# A minibinder against an HTH asnC-type domain-containing protein

Target, a bacterial HTH asnC-type domain-containing protein: MDRTDRQLLTLLQQDATQSYVALGQAVGLSGGTVHERVRKLRERGVIRRTTVDVDPAAVGKAVAAFVLIEANAWMGDPPTARALAELPWVQEAHVVAGAASVLVKVRAGSPEELQAVLKRLYGIAGVTGTQTIVVLETFFERPVDTGE

Starting binder: MTREERRRERRRAYAERFERFEREADELLRSGRVSEEEINRLFSEHAFVQRFDPDDDEFNRIQVRYAFAFVASYRALRRLLRAQ

Folding the sequences together gives this model.
Amino acid sequence: MDRTDRQLLTLLQQDATQSYVALGQAVGLSGGTVHERVRKLRERGVIRRTTVDVDPAAVGKAVAAFVLIEANAWMGDPPTARALAELPWVQEAHVVAGAASVLVKVRAGSPEELQAVLKRLYGIAGVTGTQTIVVLETFFERPVDTGE
Amino acid sequence: MTREERRRERRRAYAERFERFEREADELLRSGRVSEEEINRLFSEHAFVQRFDPDDDEFNRIQVRYAFAFVASYRALRRLLRAQ
């Protein structure tokens, strides 16, 4: 991946609705050349998907929390991944190094909803405990640095 | 001490922590002024990590209510600070 590809990734991360012609003007290429470079970046999986960033408060999910999941056995397996993926409150799920096996980020809009989420997490096979840390304020969430 | 007694004491202790937090947060909000240091002290002194107990719904309810109050108070105090 060359410098031009990194420049295209940076621009697309800022505004993915830009035309290939506009991107080309920014990086010194034709729109057709940009189209081909972006196609290859998608084909190779460098660009995984194009989405929108939604304000969680606007959809009634104003509170974020991180939950460390403790287990009596290693949980880095497909059944655990599927169980977590089925829970719509779970925004991120990670197998982690350390005393806990899994770290999840969850979103909830009420105490009752958060309690229900935690109960569902505890119900996953092998779980022996959870530790929850509520987010008071998110300073930022931003895309990975592309080096440009 | 029995499991039920330990759970009851824990609920009482957490409810007392929650009430104390609420009084301190309300005092700052009612004064109409707050400093960065006062916010930091309040939240560092009352910070806690929740531990779900599948056999004690009341304790879990106290914990999640406290967590939401913690977030709401923090946001309100930050808004007050910014308005100054």

Every structure and binding effect described here is computed, not measured.

## Binder helix 3

According to the structural model, R to M at position 61 with R to L at position 78 leaves binding unaffected. In helix 3, R61 only grazes target Q115, whereas M61 lies against target E112 and Q115 and makes a backbone hydrogen bond with the latter. Position 78 skims target E137 either way. The added contact brings no evident benefit, so the starting binder remains the template, the design on which changes are made.

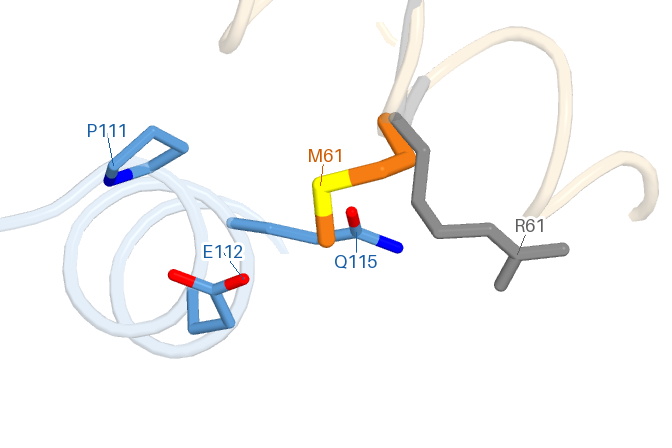
R to M at position 61 near target P111, E112 and Q115, with the old side chain gray, the new one orange and target residues blue. Dashes in these pictures mark polar contacts in a single prediction; the text counts only contacts that most of the models share.

The variant with R to Q at position 65 is assessed next, and its predicted binding is on par with the template's. Both side chains rest on target P111, suggesting that the positive charge is dispensable. R65 stays.

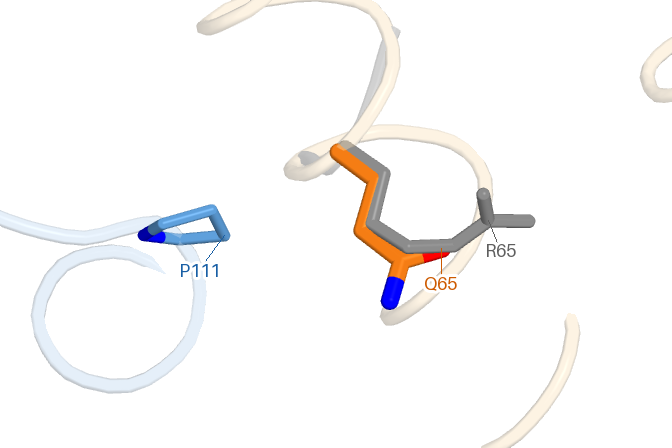
R to Q at position 65, beside target P111.

R to A at position 61 with F to Q at position 70 yields a binder predicted to grip the target more firmly. Position 61 still grazes target Q115, while Q70 gives up most of the ring's contact with target L136. These contacts do not explain the gain, and neither change is tested alone. Both enter the template.

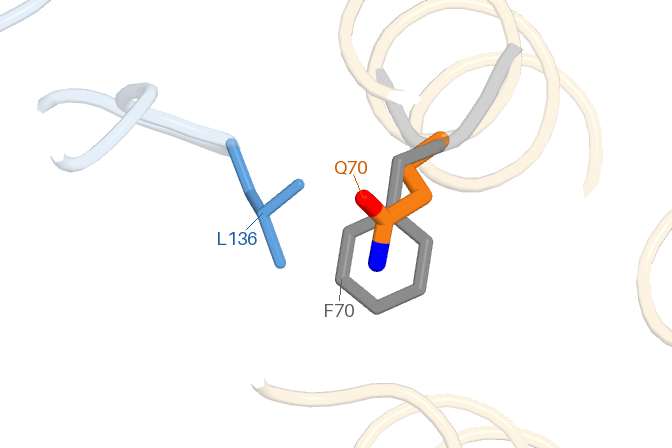
F to Q at position 70, beside target L136.

In the model, D to E at position 57 with R to M at position 75 leaves binding about the same. The longer E57 keeps a backbone hydrogen bond with target Q115, adding another hydrogen bond to it and a salt bridge to target K119. M75 loses arginine's hydrogen bond to the backbone of target A62. Gain and loss may cancel, and neither change is kept.

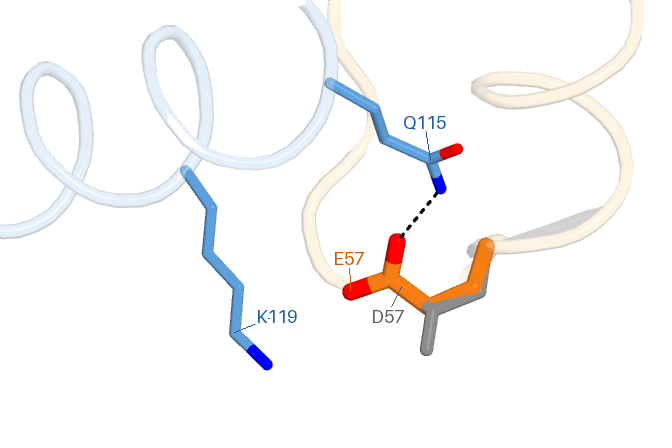
D to E at position 57, with target Q115 and K119.

## The binder loop and the helix that follows

For the variant with F to N at position 52 and Y to F at position 74, predicted binding is weaker than the template's. F52 reaches from the binder loop to L118, K119 and Y122 on a target helix. The small, polar N52 gives up that packing and makes a main-chain hydrogen bond with target T130. Since F74 retains the contacts with target L136 and E137, position 52 is the likelier cause. The pair is dropped.

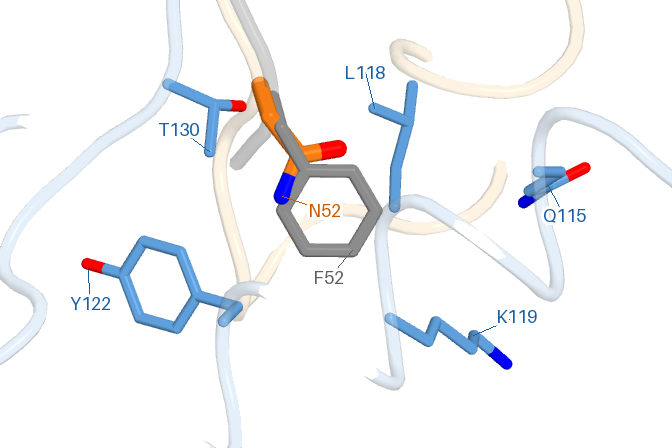
F to N at position 52, with target Q115, L118, K119, Y122 and T130.

F to L at position 52 with A to K at position 67 gives a binder modelled to hold the target far less firmly. L52 still meets target L118 and Y122 and bonds to the T130 backbone, but misses K119. In helix 3, K67 puts a long, charged side chain where alanine sits against target V134, and reaches target T132. Either a smaller loop anchor or crowding by lysine could be responsible. The template stands.

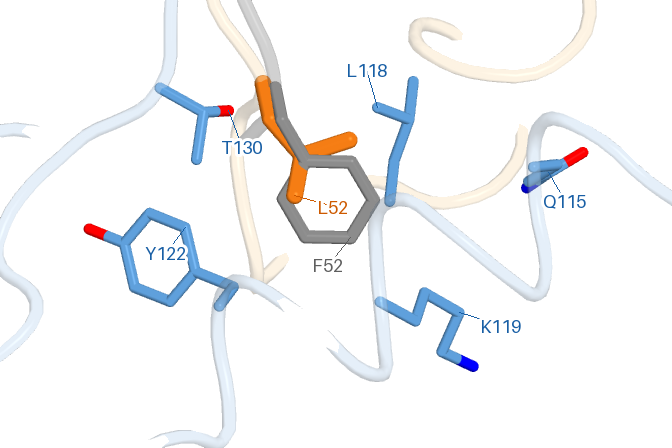
F to L at position 52, with target L118, K119, Y122 and T130.

The model indicates that F to L at position 48 leaves binding unaffected. F48 has no lasting contact with the target and L48 only brushes target T132, so this loop position appears peripheral. F48 is retained.

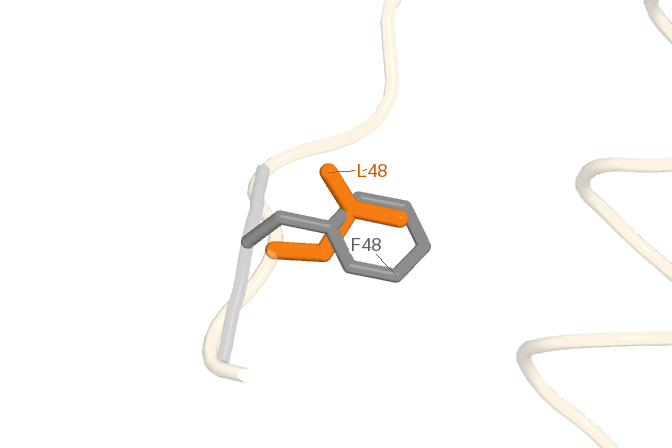
F to L at position 48, with no target residue near enough to draw.

The next variant combines D to W at position 57 with N to Y at position 60, and its computed binding is far weaker than the template's. W57 lies across target Q115 and K119, while Y60 meets target L118 in place of Q115. Meanwhile binder F52 loses target K119, and binder V64 loses target Q115. The two bulky rings may disturb the neighbouring packing, and both are discarded.

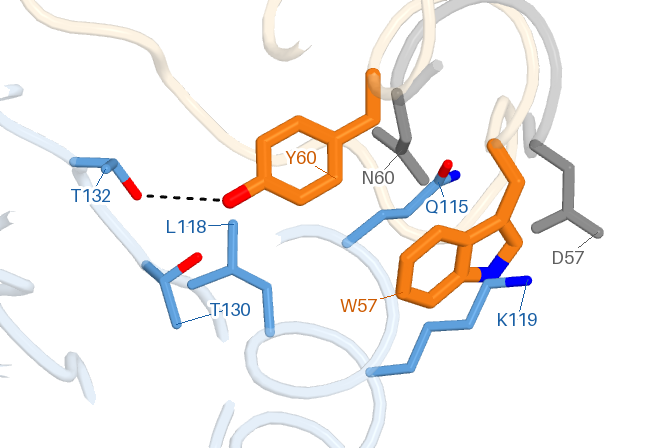
D to W at position 57 and N to Y at position 60, with target Q115, L118 and K119.

P to V at position 54 with R to Q at position 75 produces a much looser predicted grip. V54 touches target Y122 as proline does, and Q75 loses the hydrogen bond to target A62. The earlier M75 variant loses that bond without a net penalty, which hints that proline's stiffening of the loop matters, though its effect is not isolated. Neither change is kept.

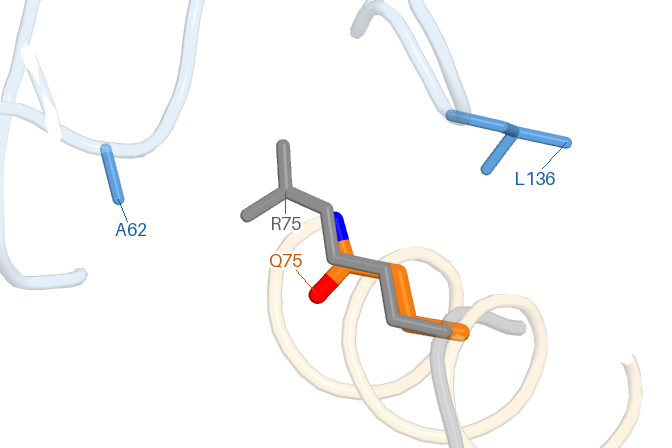
R to Q at position 75, with target A62 and L136.

According to the model, R to L at position 65 makes no appreciable difference to binding. Leucine leans on target P111 just as arginine and glutamine do, so this contact seems to ask little of the side chain. The template is unchanged.

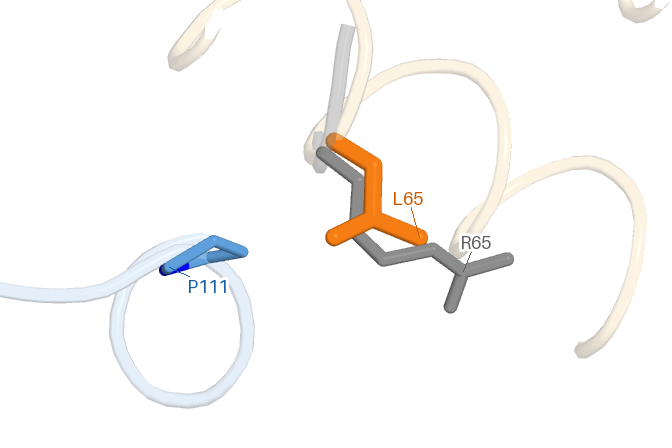
R to L at position 65, beside target P111.

With F to P at position 52 and R to Y at position 65, predicted binding is far weaker than the template's. P52 keeps target Y122 but loses L118 and K119. Y65 stays on target P111 and adds a hydrogen bond to E112. Given the tolerance of position 65 so far, the missing ring at 52 or proline's backbone constraint is the probable cause. The variant is set aside.

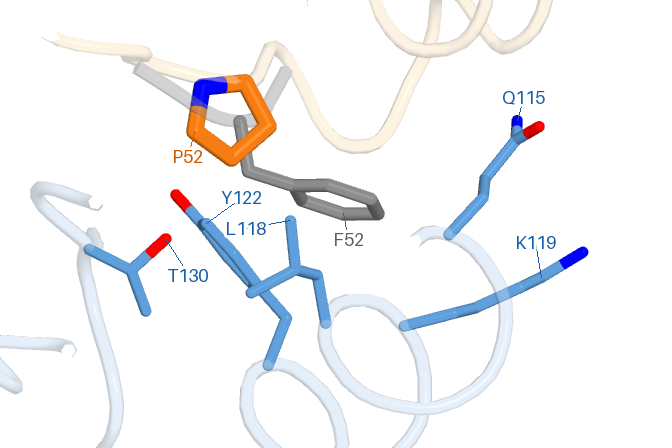
F to P at position 52, with target L118, K119 and Y122.

F to Y at position 52 with A to S at position 69 yields a binder expected to grip more firmly than the template. Y52 preserves the packing against target L118, K119 and Y122 that asparagine, leucine and proline lose wholly or partly. Position 69 makes no stable target contact before or after, and binder R51 loses its salt bridge to target E70. An aromatic ring seems to suit position 52, but the contacts do not show which change brings the gain. Both join the template.

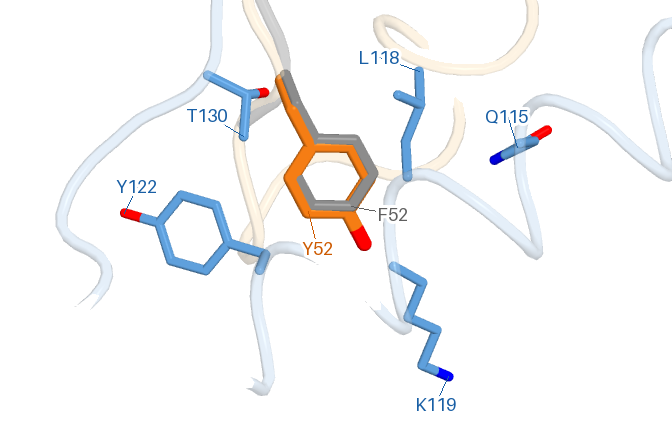
F to Y at position 52, with target L118, K119 and Y122.

## The target strand at T132

In the structural model, Q to R at position 50 decreases binding. This loop residue keeps its main-chain hydrogen bond with target T132 but no longer nestles against it. Binder V49 also loses target I133, binder V71 loses target V134, and binder R51 trades a hydrogen bond to target Q131 for the E70 salt bridge. Arginine appears to loosen the fit along the strand, so Q50 stays.

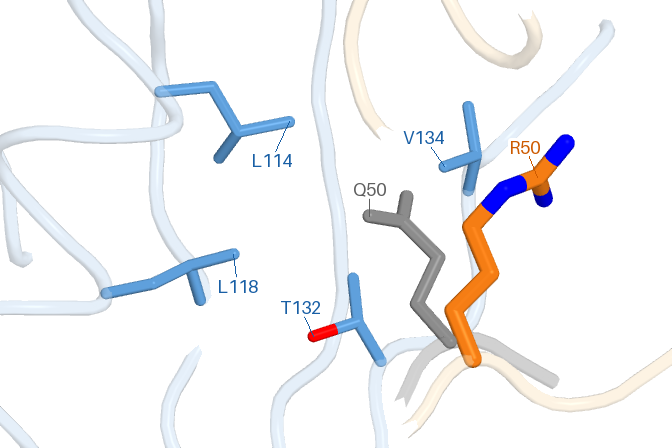
Q to R at position 50, with target L114, L118, T132 and V134.

The variant carrying Q to N at position 50 and R to H at position 65 has predicted binding level with the template's. N50 preserves both the backbone bond and the packing with target T132. H65 remains on target P111 and gains a hydrogen bond to E112, without net benefit. Neither is adopted.

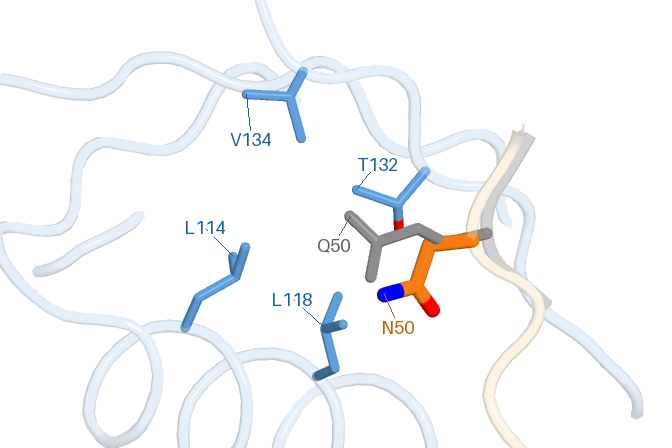
Q to N at position 50, with target L114, L118, T132 and V134.

Q to I at position 50 gives a binder predicted to hold the target more firmly. I50 makes the same kinds of contact with target T132 as glutamine, so contacts alone do not explain the gain. Plausibly, its beta-branched side chain favors the extended backbone needed for strand pairing, and its nonpolar surface suits nearby target L114, L118 and V134. I50 enters the template.

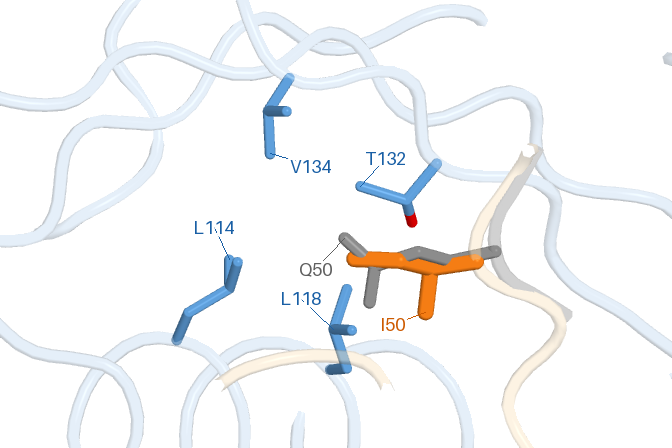
Q to I at position 50, with target L114, L118, T132 and V134.

## The target loop at L136 and E137

The model finds that Y to L at position 74 leaves binding unaffected. L74 keeps target L136 but loses E137, which instead forms a salt bridge with binder R78. Binder V71 shifts from target V134 to L136, and binder R75 loses its bond to target A62. This part of helix 3 seems able to exchange contacts at little cost. Y74 stays.

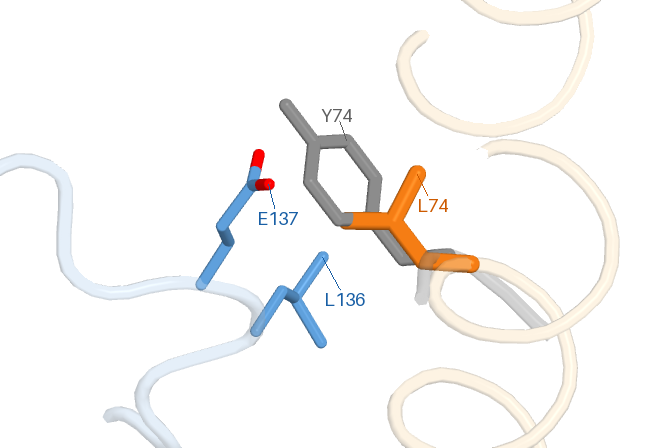
Y to L at position 74, with target L136 and E137.

For R to W at position 82, computed binding is on par with the template's. Neither side chain, near the tip of helix 3, engages the target consistently, and R82 is retained.

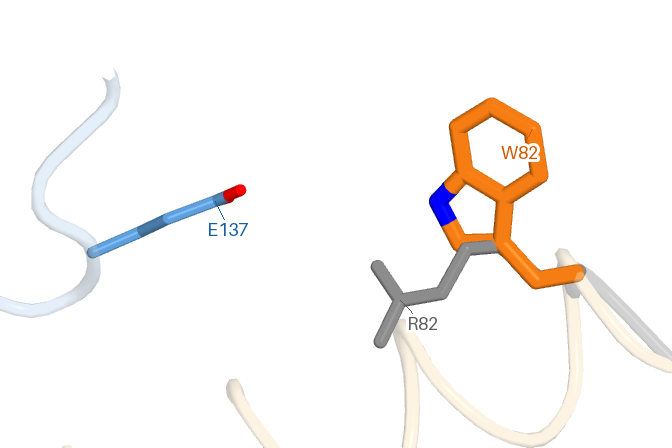
R to W at position 82, with target E137.

## The whole interface

The best design carries Q to I at position 50, F to Y at 52, R to A at 61, A to S at 69 and F to Q at 70. It is predicted to bind far better than the starting binder, and its interface is modelled with confidence.

Final binder: MTREERRRERRRAYAERFERFEREADELLRSGRVSEEEINRLFSEHAFVIRYDPDDDEFNAIQVRYAFSQVASYRALRRLLRAQ

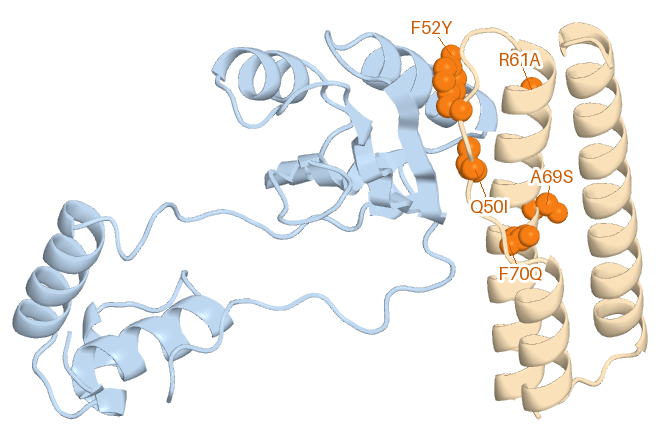
The final complex, with the target pale blue, the binder pale orange and side chains that differ from the start as orange spheres.

The predictions favor a binder loop that engages both the target strand and the target helix. Isoleucine is the best residue tried at position 50, whose backbone pairs with target T132. Position 52 appears to need an aromatic ring across target L118, K119 and Y122, with proline retained at 54.

In helix 3, the favored design keeps small residues at 57 and 60 beside target Q115, and alanine at 67 against target V134. Nonpolar V64, F68 and V71 together cover target V63, P111, L114 and V134, although no variant tests them. Binder positions 48, 65 and 82 appear tolerant, and 74 accepts leucine as well as tyrosine.

The predictions argue against arginine at 50 and, less certainly because the changes come in pairs, against nonaromatic residues at 52, bulky rings at 57 and 60, lysine at 67, and valine at 54 with glutamine at 75. Added polar bonds to target K119 or E112 never accompany a predicted improvement, so preserving the close packing of the loop looks more useful than adding them.